Interviewer: The target is a polymer-forming cytoskeletal protein: MIRERQNDQGPGDAVISIIAPGMTVVGNCESDGTIRVEGSVSGSIKAGKAVVVGKKGLVSGEIFTQDAVISGRVEGSLLAASRLELKSTARIEGEVRTRRMQLEEGAVLNGTVEMGAEATKGTQPKEGASTLGRQPSSTKPSPEGTAT

The starting nanobody, numbered sequentially along its chain, is: EVQLVESGGGLVQPGGSLRLSCAASGRTSSISTMAWFRQAPGQEREFVAGIIVKIGLTLYADSVRGRFTNSRDNSKNTLYLQMNSLRAEDTAVYYCAAVVSGLLEFSSDPDFWAYWGQGTLVTVSS

Folding the sequences together gives this model.
């Protein structure tokens, strides 16, 4: 029963689209995989797996994805249906919706944060697949707490 | 080694207000994140409001945003939940929860949380 803990990174999960430094996109970017932003995007980004906004990246508009890692700037709305990680250089202004959040000291978030399944329901990326996310992460993080 | 004790529950009319308290004791300097959850009869525990202690970031479930306010006192050992504009669907046992972590992280999943209080009952009767 330990088979699934093992992630040999199935083939195909490495699809990455990159908006390079210096590039400006006005419009919508959509991918079933990961989109990395090192330039500027004005409009929407829908990524089926992840969005990574680098230190020099700027997104003005909407991000819809499962996982997001933010080191640059996002102005507008950000929905990371599963997980959001804010690095120390991150600057977010606007709305954030997610189920799990991790931050580094130094990250700045001005605006609103909504947490939980209800917060991520109505604006998820275009799904041909499962918006179900019925993930048990049987995360018994708790048990006897670290009794330190 | 962290103990959490909730208080402040009671009976209130719709539209009324209550303030809940959660006093933490024991190894409180290790607490990284605290939250309020609630559980109505026959339902699963659901996230209500939380705070990442080191940076003071407060987080809310959509159903209570604008009505409930999370805060802590200067000692950072007591978490408060000010509940305004209460509705019948807010009736539940409210639990305080905490986790000790080296990371600034938060999850609305009850399984993330290591320490729990015994709960305090809030009844909003119409």
């Amino acid at each position: 029963m330990i088979r699934e803990r093992q992630n040999d990174q199935g083939p195909g999960d490495a699809v990455i689209s990159i908006i390079a430094p210096g590039m400006t996109v006005v419009g919508n970017c959509e991918s079933d995989g990961t989109i990395r932003v090192e330039g500027s995007v004005s409009g929407s980004i829908k990524a089926g797996k992840a969005v990574v906004v680098g230190k020099k990246g700027l997104v003005s508009g909407e991000i819809f994805t499962q996982d997001a890692v933010i080191s640059g700037r996002v102005e507008g709305s950000l929905l990371a249906a599963s997980r959001l990680e804010l690095k120390s250089t991150a600057r977010i202004e606007g709305e954030v919706r997610t189920r799990r959040m991790q931050l580094e000291e130094g990250a700045v978030l001005n605006g609103t944060v909504e947490m939980g399944a209800e917060a991520t329901k109505g604006t998820q990326p275009k799904e041909g697949a499962s918006t179900l996310g019925r993930q048990p992460s049987s995360t018994k993080p708790s048990p006897e707490g670290t009794a330190t | 080694e962290v103990q959490l004790v909730e208080s402040g529950g009671g009976l209130v009319q719709p539209g009324g207000s209550l303030r809940l308290s959660c006093a933490a004791s024991g190894r409180t300097s290790s607490i990284s994140t605290m939250a309020w959850f609630r559980q109505a009869p026959g339902q699963e525990r659901e996230f209500v409001a939380g705070i990442i202690v080191k940076i003071g970031l407060t987080l809310y479930a959509d159903s209570v945003r604008g009505r409930f306010t999370n805060s802590r006192d200067n000692s950072k050992n007591t978490l408060y939940l000010q509940m305004n504009s209460l509705r019948a669907e807010d009736t539940a046992v409210y639990y305080c929860a905490a986790v000790v972590s080296g990371l600034l992280e938060f999850s609305s999943d009850p399984d993330f949380w290591a320490y729990w209080g015994q709960g305090t009952l809030v009844t909003v009767s119409s």

Designer: All structures and outcomes here are computational predictions, not experimental measurements.

Interviewer: What does E105K do in the binder's CDR3?

Designer: It ranks far worse than the starting design. The binder's Glu105 lies against target Gln102, and with lysine the complex cannot be placed reliably. The change reverses a charge, but there are no dependable new contacts to show whether that is the cause.

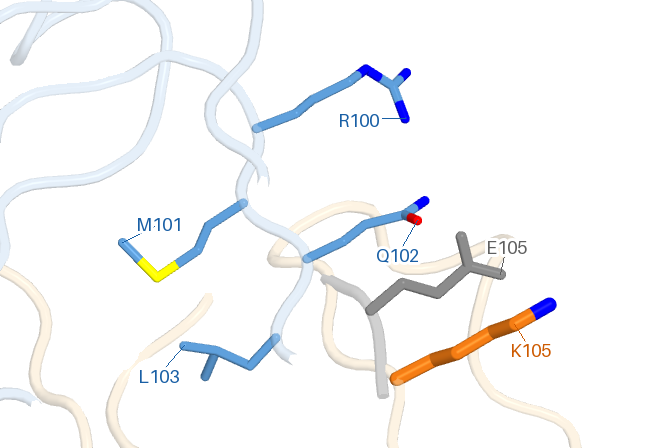
E105K beside target Arg100, Met101, Gln102 and Leu103, with the old side chain gray, the new one orange and target residues blue. The close-ups each come from a single predicted structure, whose polar contacts are dashed; the text follows the consensus of the predictions, so the two can differ.

Interviewer: What about I52Y, in CDR2?

Designer: Predicted binding is weaker. Ile52 only grazes target Leu103, and the tyrosine version has no trustworthy binding position. A bulky ring may not fit at this edge of the interface.

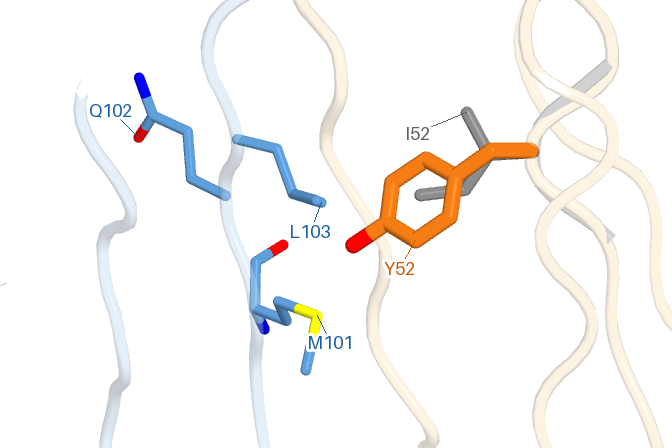
I52Y overlaid on the earlier pose, near target Met101, Gln102 and Leu103.

Interviewer: And S108R, in CDR3?

Designer: The calculation strongly disfavors it. Ser108 makes a backbone-to-backbone hydrogen bond with target Arg99, whereas the arginine version leaves the arrangement uncertain. A long, positive side chain beside Arg99 could bring both repulsion and crowding.

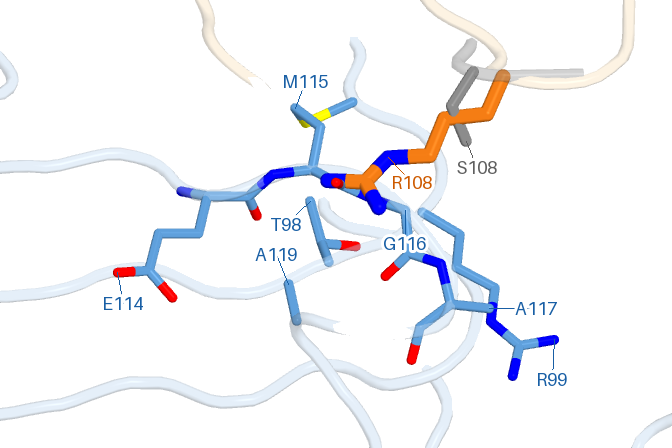
S108R overlaid on the earlier pose, near target Arg99, Met115 and Gly116.

Interviewer: How does T33A fare, in CDR1?

Designer: It ranks better and becomes the current lead. Neither threonine nor alanine touches the target consistently, though the binder settles differently. The smaller side chain may let neighboring loops adjust, but no direct contact explains the gain.

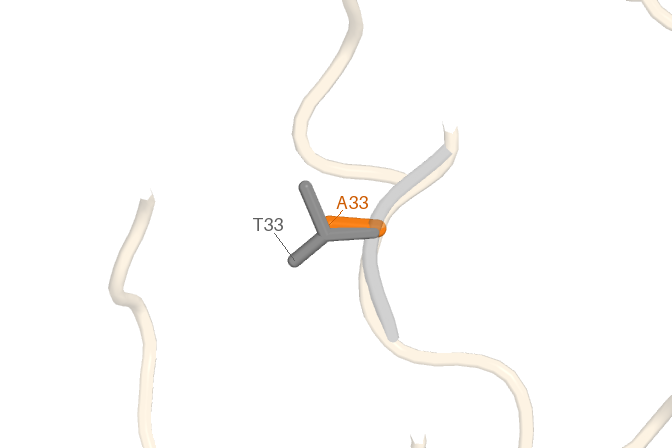
T33A with the old binder overlaid on the new pose and no target residue close enough to draw.

Interviewer: With Ala33 in place, what does E105M give?

Designer: This candidate is predicted to bind more weakly than the current lead. Methionine still rests against target Gln102, as glutamate does. It offers similar reach without the carboxylate, which suggests that filling the space is not enough.

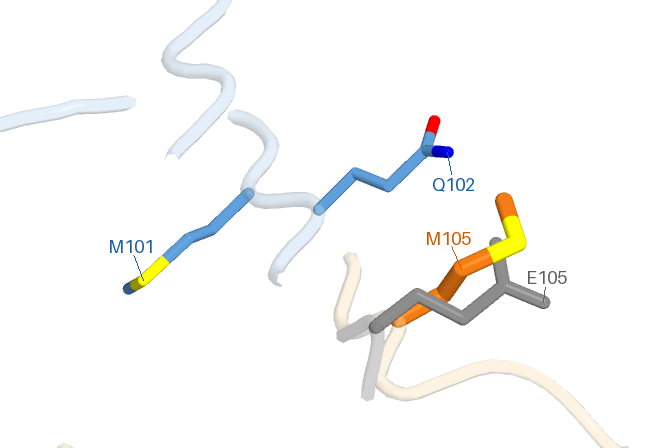
E105M near target Met101 and Gln102, with the old binder overlaid on the new pose.

Interviewer: What happens with T58N, in CDR2?

Designer: Predicted binding is essentially unchanged, so Thr58 stays. The binder repositions, but neither of these small polar residues keeps a contact with the target, which may be why the swap matters little.

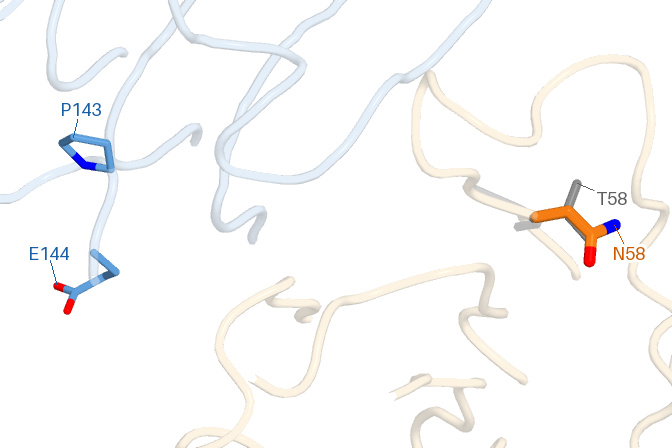
T58N with target Pro143 and Glu144.

Interviewer: What does E105N do?

Designer: It ranks much worse. Glutamate's contact with target Gln102 gives way to a complex the prediction cannot settle. Asparagine is polar but shorter and uncharged, so polarity alone seems a poor substitute.

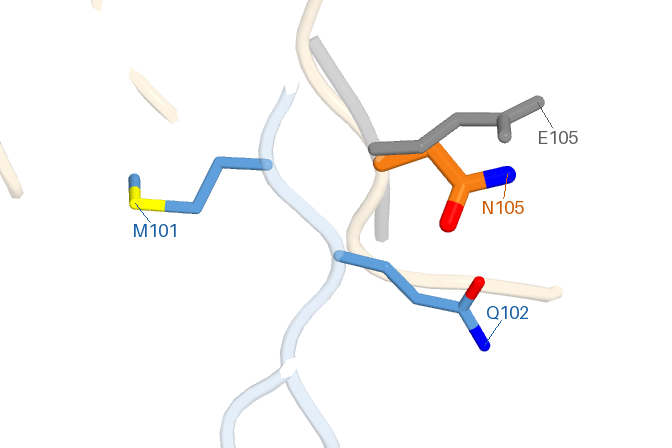
E105N beside target Met101 and Gln102.

Interviewer: And next door, L104I?

Designer: The ranking is about level, and the current lead keeps leucine. Although the binder moves, both residues form a backbone hydrogen bond with target Leu103 and lie against target Leu103 and Glu105. These hydrophobic side chains are the same size and appear to do the same job.

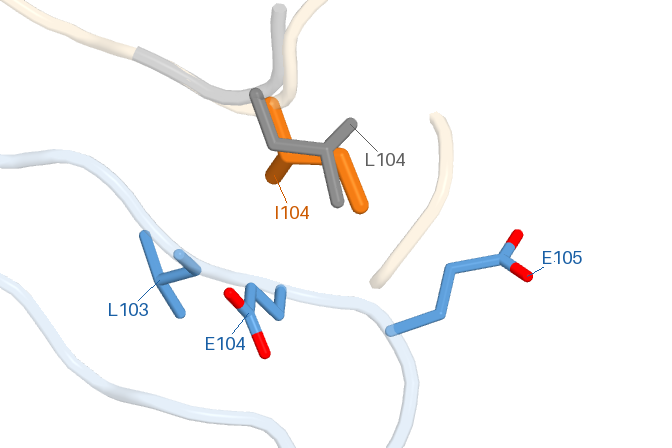
L104I beside target Leu103, Glu104 and Glu105.

Interviewer: What comes of S108D?

Designer: Predicted binding is much stronger, making this the current lead. Here Ser108 hydrogen-bonds to the backbone of target Arg99 and Gly116 and touches Met115. In an adjusted pose, aspartate keeps the backbone-to-backbone bond with Arg99 and the bond to Gly116, sits against both residues, and adds a salt bridge to Arg99. A short acid complementing that positive charge is the likely benefit, which also fits arginine's poor showing.

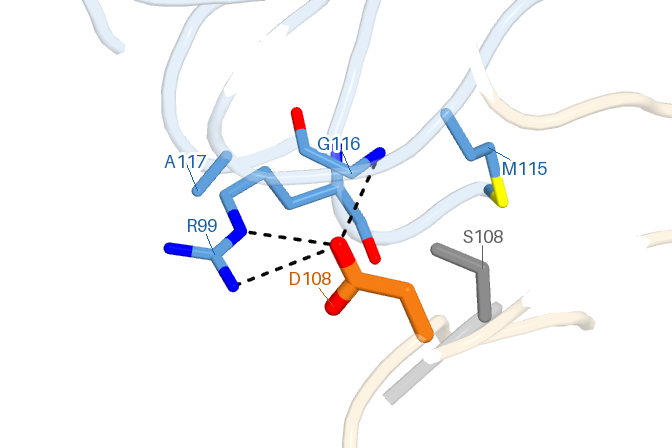
S108D among target Arg99, Met115, Gly116 and Ala117.

Interviewer: How about W113F, further along CDR3?

Designer: The calculation favors it, so Phe113 joins Ala33 and Asp108 in the current lead. Neither aromatic residue has a lasting target contact. The binder's placement changes, however, and its Asp108 now reaches target Met115. The smaller ring may help indirectly by altering how the loop sits.

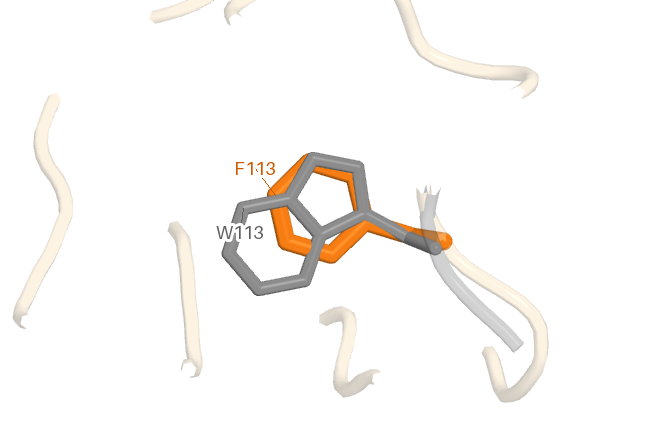
W113F, with no target residue close enough to draw.

Interviewer: What does S107D do, right beside Asp108?

Designer: Predicted binding is sharply reduced. Serine and aspartate both lie against target Arg100, but the acid forms no salt bridge with it. Elsewhere, binder Arg65 comes near target Arg97, a potentially repulsive pairing. Adjacent acids might also strain the loop. A nearby arginine evidently does not guarantee that an acid will help.

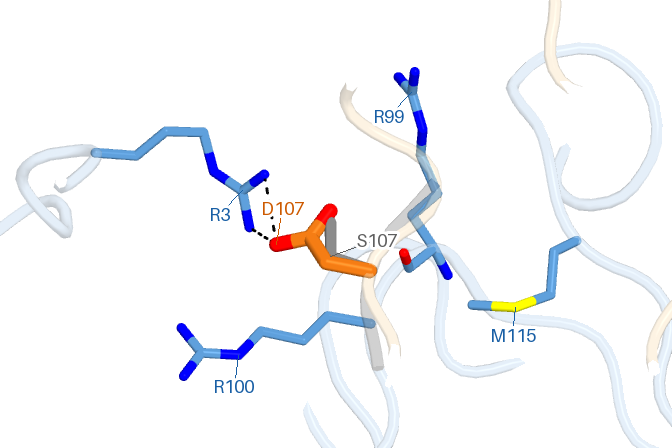
S107D near target Arg3, Arg99, Arg100 and Met115.

Interviewer: Back in CDR2, what about K54W?

Designer: That candidate ranks far below the current lead. Lys54 forms a salt bridge with the target's Glu105, while tryptophan finds no stable partner. The binder also moves, and its Asp62 loses contact with target Ala119. The ring apparently offers nothing to replace the charge pair.

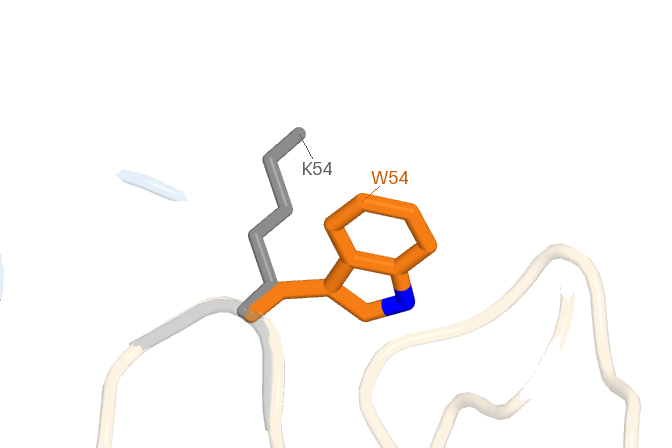
K54W with the old binder overlaid on the new pose and no target residue close enough to draw.

Interviewer: And L104P?

Designer: It is predicted to bind far more weakly. The backbone hydrogen bond with target Leu103 survives in an altered pose, but leucine's close fit against target Leu103 and Glu105 is gone. Since isoleucine preserves that fit and ranks level, side-chain reach probably matters, and proline's rigidity may add to the cost.

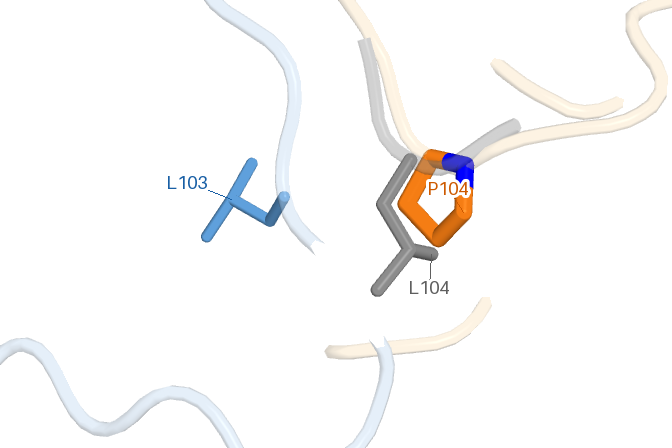
L104P near target Leu103, with the old binder overlaid on the new pose.

Interviewer: How does K54N compare with the current lead?

Designer: It ranks worse. Asparagine gives up the salt bridge to target Glu105 and makes no regular contact of its own. The binder reorients, bringing its Arg65 near the similarly charged target Arg97. With a small polar residue and a large aromatic one both disfavored, lysine's charge and reach look useful.

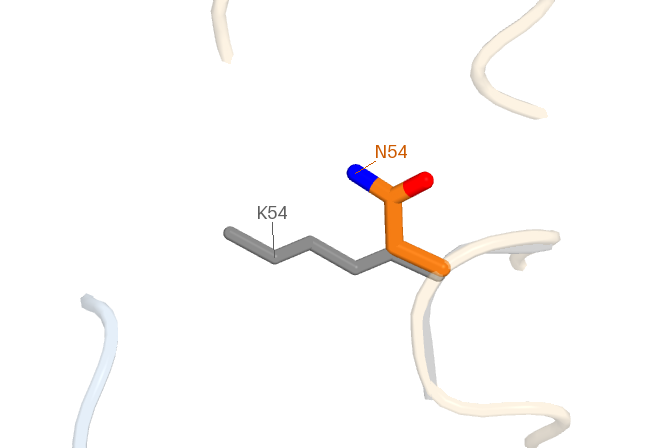
K54N with the old binder overlaid on the new pose and no target residue close enough to draw.

Interviewer: What is the effect of D108T?

Designer: Predicted binding is much weaker. Threonine retains the backbone bond with target Arg99 and the contact with Met115, but loses the salt bridge, the snug fit against Arg99 and Gly116, and the hydrogen bond to Gly116. Further away, binder Leu57 parts from target Val113, binder Tyr60 loses its backbone bond to that valine, and binder Asp62 leaves target Ala119. This suggests that Asp108 helps seat the wider interface.

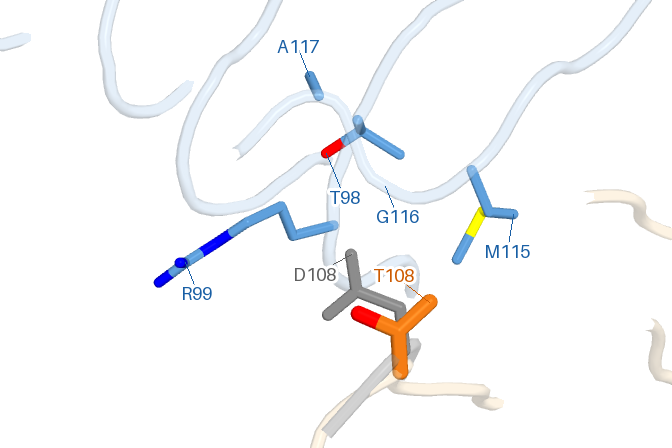
D108T among target Thr98, Arg99, Met115, Gly116 and Ala117.

Interviewer: What about L59I, in CDR2?

Designer: Predicted binding is improved, and the current lead takes on Ile59. Both side chains nestle against target Val113 and Met115, while binder Asp62 drops its contact with target Ala119. Isoleucine branches closer to the backbone and may suit this hydrophobic patch better, though the contacts alone do not explain the gain.

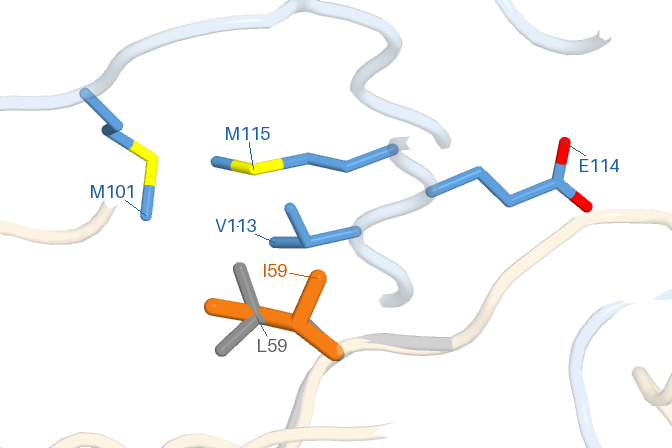
L59I near target Met101, Val113, Glu114 and Met115, with the old binder overlaid on the new pose.

Interviewer: What does E105R do in the binder?

Designer: The calculation disfavors it. Arginine stays against target Gln102, as glutamate does, with the binder placed differently. Lysine, methionine, asparagine and arginine all lack the carboxylate and all rank worse, so the acid seems to matter, although the contacts do not reveal why.

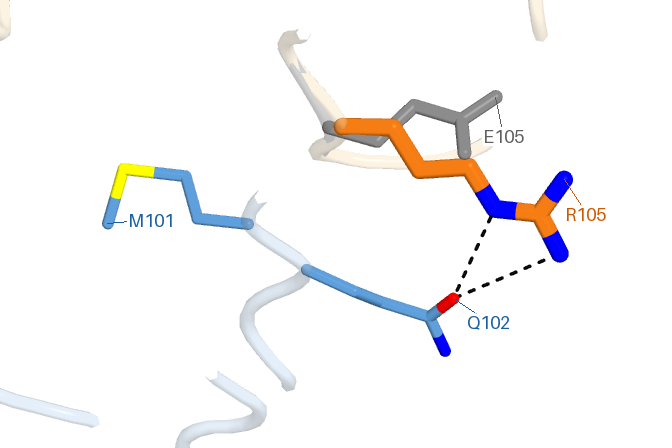
E105R near target Met101 and Gln102, with the old binder overlaid on the new pose.

Interviewer: And I55V, in CDR2?

Designer: It ranks about the same, and isoleucine stays. Ile55 just brushes target Leu103 and Thr146, and the shorter valine loses those contacts as the binder moves. They probably contribute little.

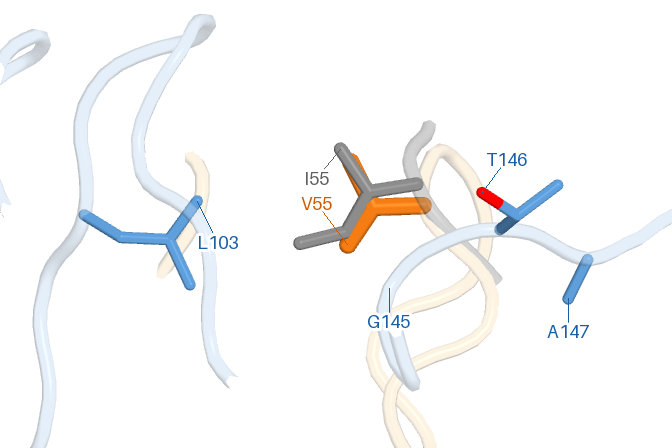
I55V near target Leu103, Gly145, Thr146 and Ala147.

Interviewer: Which design comes out on top?

Designer: The one carrying T33A+L59I+S108D+W113F. It ranks far better than the start, and its interface is predicted with confidence. Its sequence is: EVQLVESGGGLVQPGGSLRLSCAASGRTSSISAMAWFRQAPGQEREFVAGIIVKIGLTIYADSVRGRFTNSRDNSKNTLYLQMNSLRAEDTAVYYCAAVVSGLLEFSDDPDFFAYWGQGTLVTVSS

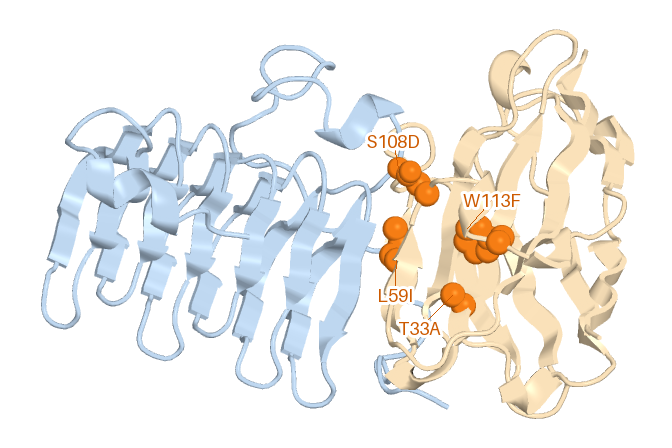
The whole final complex, with the target pale blue, the binder pale orange and side chains that differ from the start as orange spheres.

Interviewer: What does this target want from a binder?

Designer: The predictions favor backbone pairing along two stretches. In CDR3, binder Leu104, Phe106 and Asp108 bond to target Leu103, Met101 and Arg99 respectively, while framework Tyr60 bonds to target Val113 and Met115. Hydrophobic side chains cover the surface between them: binder Phe47, Ile59 and Phe106 meet target Met115, and binder Leu57 meets target Met101 and Val113.

Charge is favored in specific places. Aspartate at binder position 108 pairs with target Arg99 and gives the largest predicted gain, and binder Arg65 pairs with target Glu114. Glutamate is preferred at binder position 105. So is lysine at 54, although its salt bridge is not among the final model's contacts. Position 104 takes leucine or isoleucine, 107 suits serine, which bonds to the backbone of target Arg99, and the smaller Ala33 and Phe113 appear to help indirectly.

The calculations argue against tyrosine at binder position 52, proline at 104, aspartate at 107, arginine or threonine at 108, and giving up the charges at 54 and 105.